# A Helical Minibinder at a Tyrosine Loop of an IDEAL Domain

A tyrosine on a loop marked this site on the IDEAL domain-containing protein of *Bacillus nakamurai*. The helices beside it offered a mixture of nonpolar and charged side chains to a minibinder of 65 residues.

Target sequence: MELERSKLLKNQVQIVINLIQDRKRNNEHSFYDTLLNRLYKIYELLKEERLRNENINGAMRAYLDTNLVKSYSDPLVIELDKLEMLLK

Starting binder: MSEEEEKEVRKLKKMIRIVEKEIRELEREKRKSGSKEAAEALQEEIDELRKVLRILKRRLREILQ

The loop tyrosine was the target's Tyr72, and the binder initially surrounded it with Met15, Ile18 and Val19 from helix 1 and Leu49 and Val52 from helix 2. Binder Glu4 and Glu8 formed salt bridges with target Arg61, while binder Arg58 paired with target Asp81, and binder Arg59 with target Asp81 and Glu84.

All structures and effects on binding were computed by a predictive model, and none was measured. Each mutant of the binder was made from, and compared with, the best design up to that point, called the template.

## 1. Glu8→Tyr

Predicted binding after Glu8→Tyr was far better than that of the starting design. This helix 1 position gave up its salt bridge to target Arg61 but still lay against that residue. An aromatic ring offers arginine a broad, polarizable face, which may have been worth more than an ion pair. The mutant became the template.

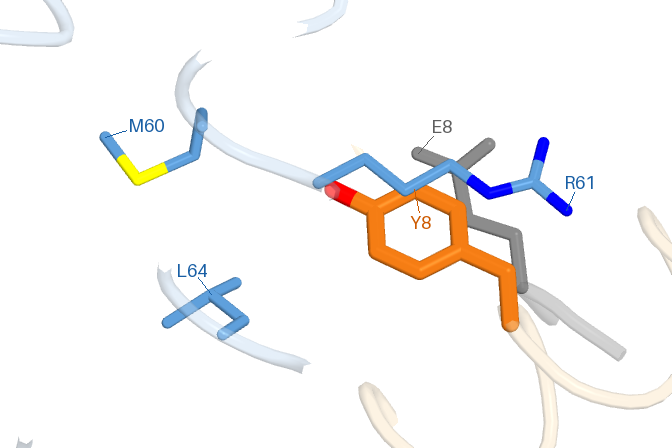
Glu8→Tyr beside target Met60, Arg61 and Leu64, with the old side chain gray, the new one orange and target residues blue. Only one of the repeated predictions is pictured each time, with dashes for its possible hydrogen bonds; a bond that most other predictions lack is treated as absent in the text.

## 2. Glu22→Gln

The model's estimate was that Glu22→Gln left binding about unchanged. Acid and amide alike only grazed target Tyr72 from helix 1, suggesting that the charge mattered little. The template was kept.

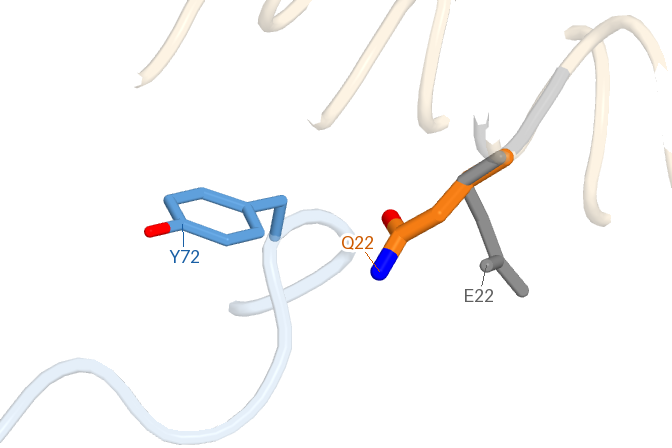
Glu22→Gln near target Tyr72.

## 3. Arg59→Pro

The modelled grip of the Arg59→Pro mutant loosened greatly. The arginine had rested on target Met60 and bridged to Asp81 and Glu84, whereas proline held no lasting contact. Binder Lys51 and Val52 also lost packing, although Lys11 gained a hydrogen bond to the backbone of target Asp65. Besides removing the charge, proline, which lacks an amide hydrogen, may have distorted helix 2.

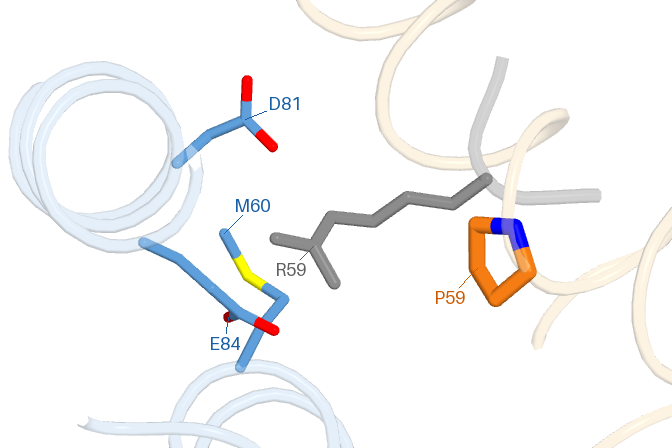
Arg59→Pro with target Met60, Asp81 and Glu84.

## 4. Val52→Leu

As a variant of the template, Val52→Leu was predicted to be a much weaker binder. In the template, this helix 2 valine sat against target Val77 and Ile78. Leucine kept Val77 but exchanged Ile78 for Tyr72. Both side chains are nonpolar, so the penalty probably arose from size and shape.

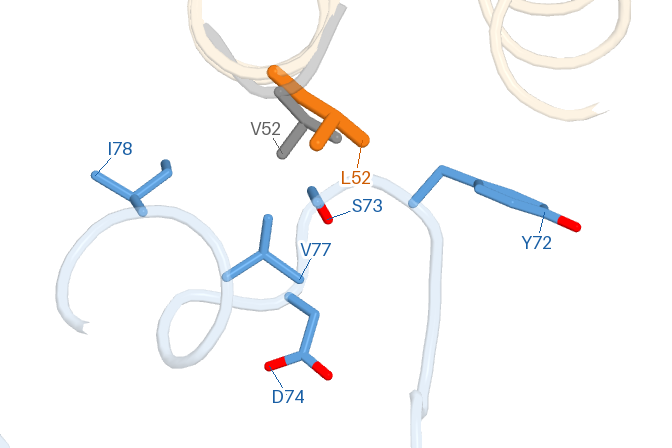
Val52→Leu among target Tyr72, Val77 and Ile78.

## 5. Lys11→Arg, Ile18→Leu and Val52→Leu

Together, Lys11→Arg, Ile18→Leu and Val52→Leu appeared to leave computed affinity far lower. Binder Arg11 preserved the hydrogen bond to the backbone of target Leu64 and added packing and a salt bridge to target Asp65. However, binder Leu18 nearly lost touch with target Tyr72, and Leu52 met only target Val77. Since Val52→Leu had been costly alone, its companions could not be judged.

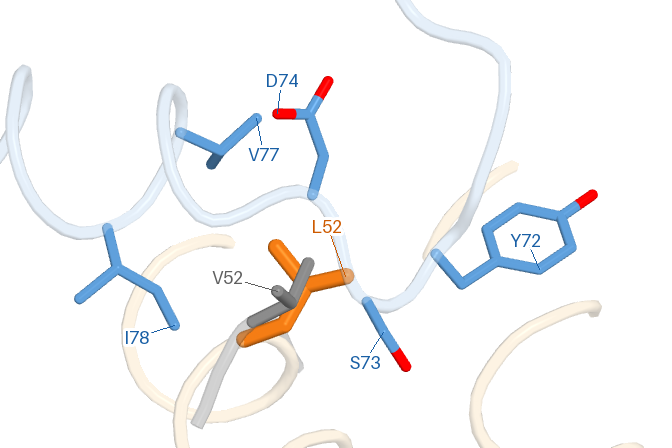
Val52→Leu in the triple mutant, with target Tyr72, Val77 and Ile78.

## 6. Glu5→Ile

Binding after Glu5→Ile was predicted to be far worse than the template's. The helix 1 glutamate had merely brushed target Arg61, yet the mutant could not be placed reliably on the target. An acid near that arginine may have helped, but so slight a contact did not explain so large a loss.

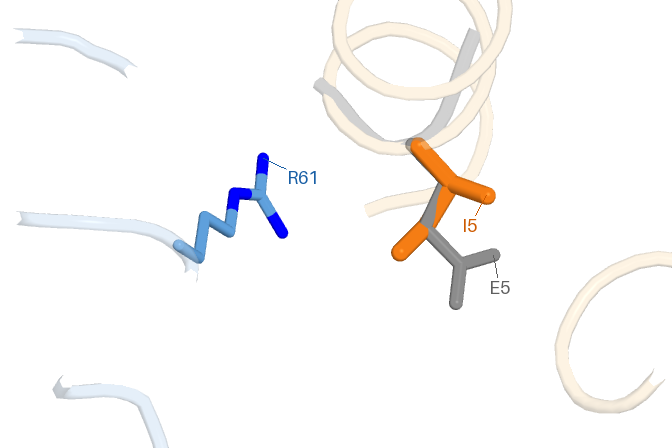
Glu5→Ile near target Arg61, with the mutant laid onto the template's pose.

## 7. Leu49→Trp, Leu56→Met and Arg58→Glu

The prediction was that Leu49→Trp, Leu56→Met and Arg58→Glu jointly weakened binding severely. No dependable bound arrangement emerged. In the template, Leu49 had lain against target Tyr72 and Ser73, Leu56 had skimmed target Leu64, and Arg58 had engaged target Asp81 and Met85. Crowding at the loop and repulsion from Asp81 were both plausible, but neither was isolated.

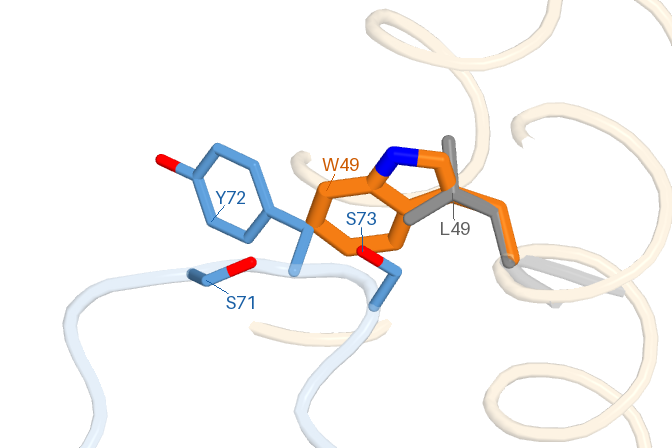
Leu49→Trp laid onto the template's pose, beside target Ser71, Tyr72 and Ser73.

## 8. Tyr8→Gln

With Tyr8→Gln, the computed grip on the target slackened sharply. Glutamine still leaned on target Arg61, but binder Glu4 lost its backbone hydrogen bond with that residue. As a neutral amide could not replace tyrosine, the earlier gain probably came from the ring and not simply from removing a charge.

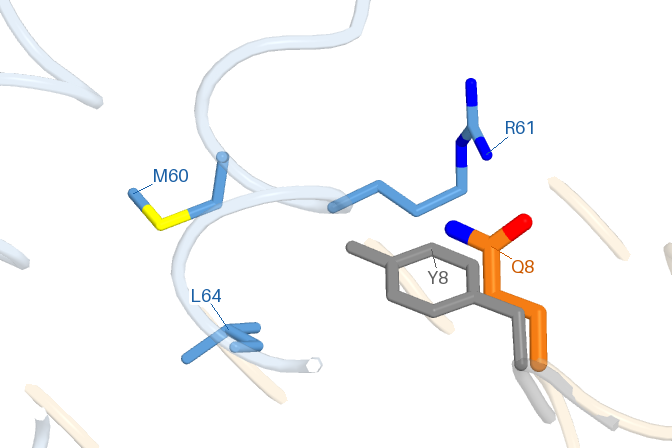
Tyr8→Gln with target Met60, Arg61 and Leu64.

## 9. Glu22→Tyr, Ile55→Tyr and Glu62→Gln

The mutant carrying Glu22→Tyr, Ile55→Tyr and Glu62→Gln was modelled as a far weaker binder, and its position on the target was uncertain. Both glutamates had been peripheral, whereas binder Ile55 had nestled against target Val77, Ile78 and Asp81. A bulky ring there was the natural suspect, though it was never tested alone.

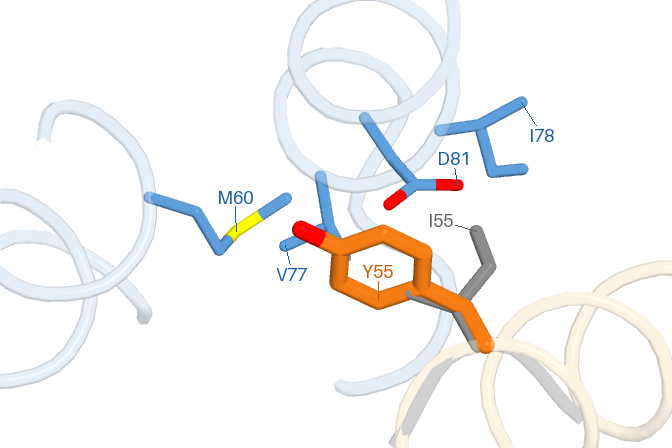
Ile55→Tyr superposed on the template's pose, with target Val77, Ile78 and Asp81.

## 10. Glu22→Ala

Glu22→Ala seemed to leave predicted affinity about where it was. The alanine settled against target Tyr72 as binder Val19 lost contact with that ring, perhaps an even exchange. The substitution was not carried forward.

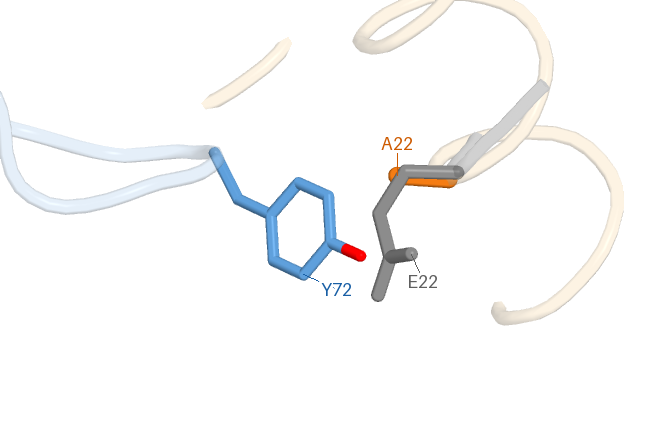
Glu22→Ala beside target Tyr72.

## 11. Ile55→Thr

Computed binding after Ile55→Thr was worse than that of the template. Threonine stayed against target Asp81 but no longer reached Val77 or Ile78. The smaller, more polar side chain presumably covered this hydrophobic patch less well, and a new contact between binder Tyr8 and target Leu64 did not compensate.

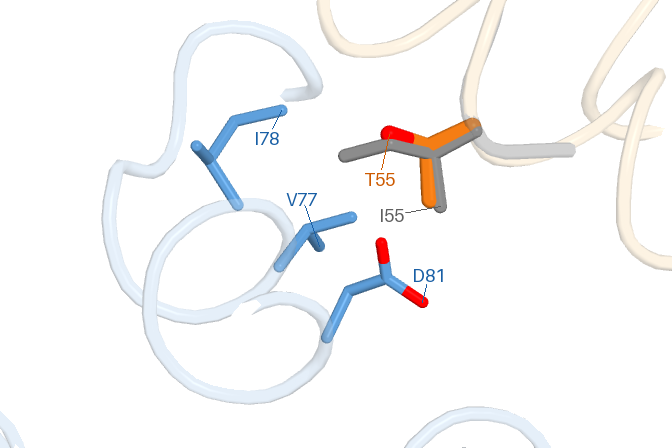
Ile55→Thr with target Val77, Ile78 and Asp81.

## 12. Tyr8→Asp, Ile18→Glu and Val52→Ile

The expectation from the model was that Tyr8→Asp, Ile18→Glu and Val52→Ile greatly weakened binding. Asp8 formed a salt bridge with target Arg61, Glu18 hydrogen-bonded to target Tyr72, and Ile52 added packing against the same ring, while binder Glu4 lost its backbone hydrogen bond. Losing the aromatic side chain and stripping water from an acid at position 18 may have outweighed the new contacts, but the effects were inseparable.

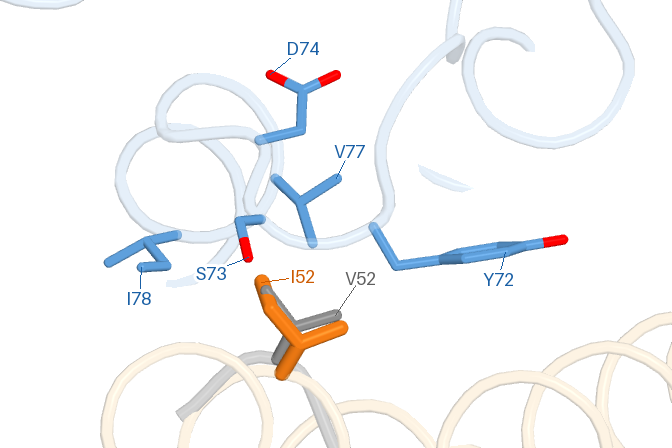
Val52→Ile among target Tyr72, Val77 and Ile78.

## 13. Met15→Tyr

The predicted grip of the Met15→Tyr mutant neither tightened nor loosened appreciably. In the template, this helix 1 methionine lay against target Leu64, and tyrosine reached target Tyr72 as well. Binder Lys11, however, lost its hydrogen bond to the Leu64 backbone, possibly cancelling the benefit. Methionine was retained.

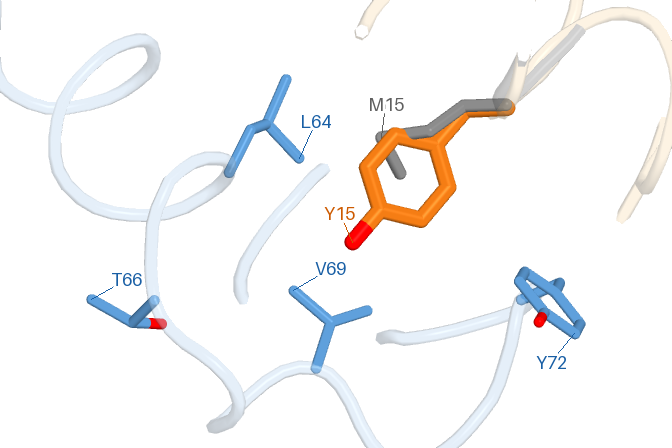
Met15→Tyr with target Leu64, Thr66, Val69 and Tyr72.

## 14. Glu48→Phe

As a variant of the template, Glu48→Phe was a stronger predicted binder. The helix 2 glutamate had scarcely reached target Ser73 and Ile78, but phenylalanine spread across Ser73, Asp74, Pro75 and Ile78. The ring probably buried more of the loop, and removing an acid near target Asp74 may also have helped. Phe48 joined Tyr8 in the template.

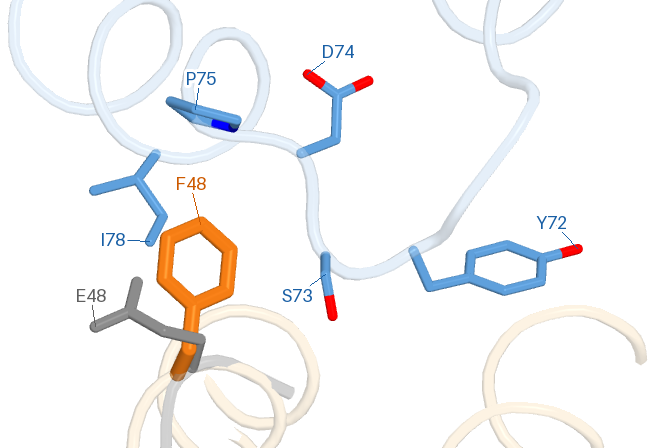
Glu48→Phe beside target Ser73, Asp74, Pro75 and Ile78.

## 15. Glu6→Lys, Glu22→Gln and Arg59→Tyr

It appeared that Glu6→Lys, Glu22→Gln and Arg59→Tyr left modelled affinity much lower. Binder position 6 had no persistent partner before or after, and Gln22 had earlier been neutral. Tyr59 kept contact with target Met60 and hydrogen-bonded to Glu84, but the salt bridges to Asp81 and Glu84 vanished. Their loss, shared with the proline mutant, was the likeliest cause.

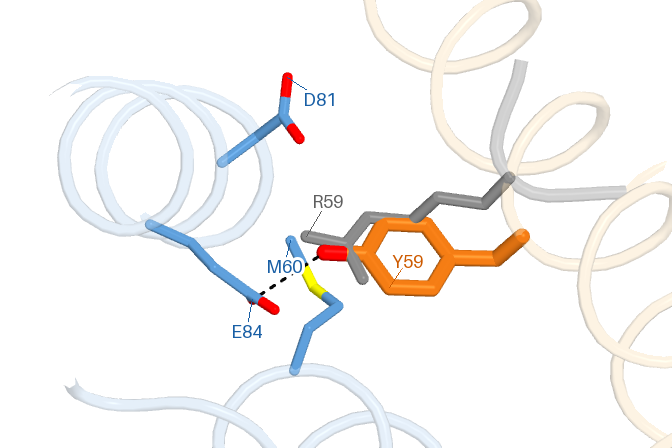
Arg59→Tyr with target Met60, Asp81 and Glu84.

## 16. Glu5→Asp, Leu56→Phe and Ile63→Phe

Binding after Glu5→Asp, Leu56→Phe and Ile63→Phe was computed to be better than the template's. Asp5 turned a glancing contact with target Arg61 into a salt bridge. Phe56 reached from helix 2 to target Leu64, Tyr72 and Val77, where leucine had hardly made contact. Phe63 only grazed target Arg61, and binder Lys51 parted from target Ile78. The ion pair and the fuller packing could each have contributed, and all three substitutions entered the template.

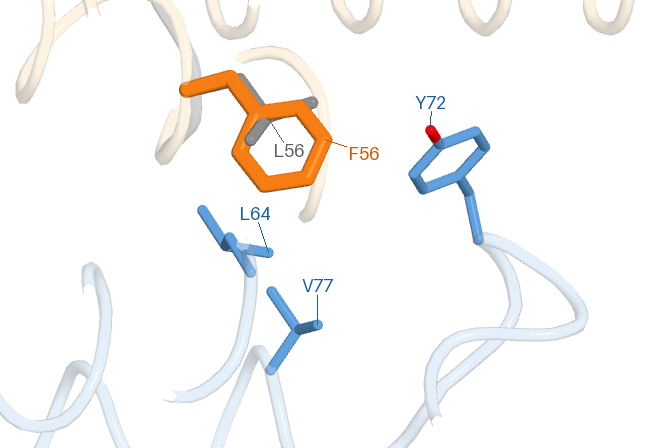
Leu56→Phe among target Leu64, Tyr72 and Val77.

## 17. Glu45→Ala

By the model's estimate, Glu45→Ala weakened binding. This helix 2 position lost its faint contact with target Ser73, and binder Leu49 also came away from that serine, although Lys51 returned to target Ile78. The glutamate may have helped seat the helix against the loop, and it was kept.

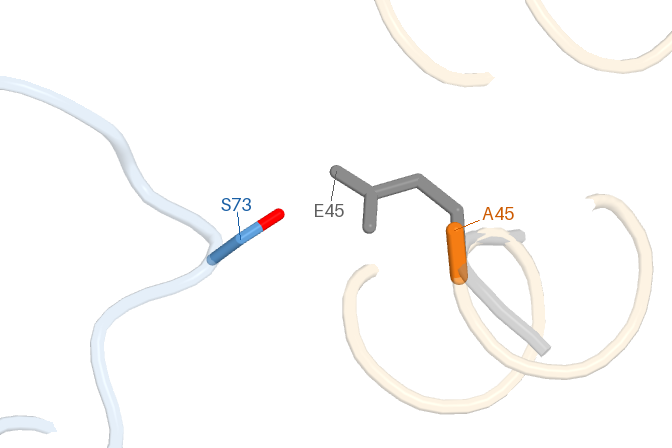
Glu45→Ala near target Ser73.

## 18. Lys11→Leu

The modelled grip of the Lys11→Leu mutant loosened drastically. Leucine rested against target Leu64 from helix 1 but could not donate lysine's hydrogen bond to its backbone. That was probably only part of the explanation, since Met15→Tyr had lost the same bond without net cost.

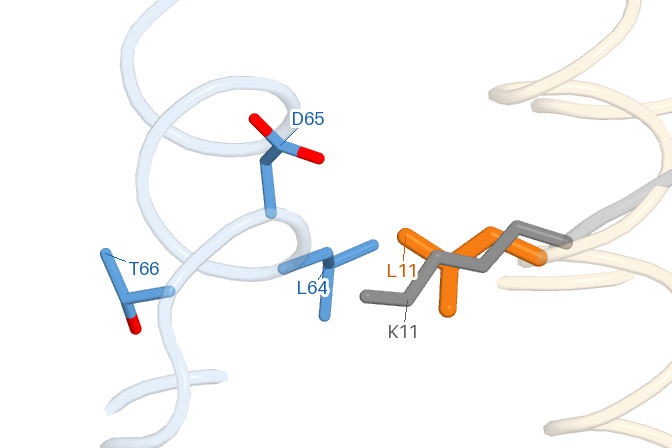
Lys11→Leu with target Leu64, Asp65 and Thr66.

## The final design and its site

The best design was mutant 16, which combined Glu5→Asp, Glu8→Tyr, Glu48→Phe, Leu56→Phe and Ile63→Phe. Its interface was modelled with confidence, and its predicted binding was far better than that of the starting binder.

Final sequence: MSEEDEKYVRKLKKMIRIVEKEIRELEREKRKSGSKEAAEALQEEIDFLRKVLRIFKRRLREFLQ

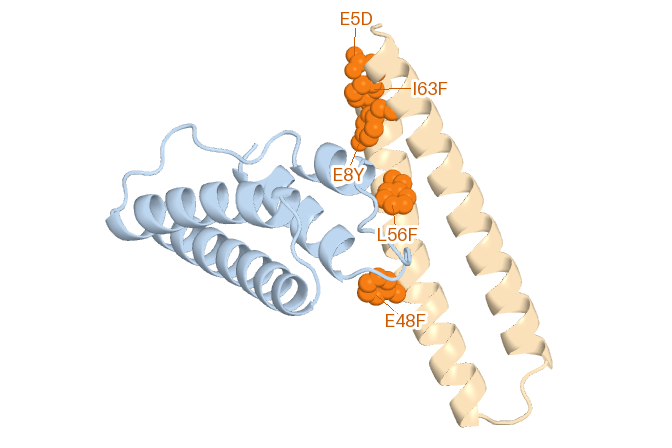
The final complex, with the target pale blue, the binder pale orange and the side chains that differ from the start as orange spheres.

The predictions favored a nonpolar center fitted to target Leu64, Tyr72, Val77 and Ile78. Binder Met15, Ile18, Val19 and Leu49 enclosed the tyrosine, while the β-branched Val52 and Ile55 covered the adjacent helix. Aromatic rings were preferred at binder position 8, against target Arg61, and at position 48, against the loop. Phe56 and Asp5 were supported only as part of a combination.

Around this center, the favored binder presented acids at positions 4 and 5 to target Arg61, lysine at 11 to the backbone of target Leu64, glutamate at 45 near target Ser73, and arginines at 58 and 59 to the target's acidic Asp81 and Glu84 patch. Position 22 tolerated glutamine or alanine, and position 15 tyrosine. The predictions argued against leucine at 11 or 52, isoleucine at 5, alanine at 45, threonine at 55, and giving up either the ring at 8 or the arginine at 59.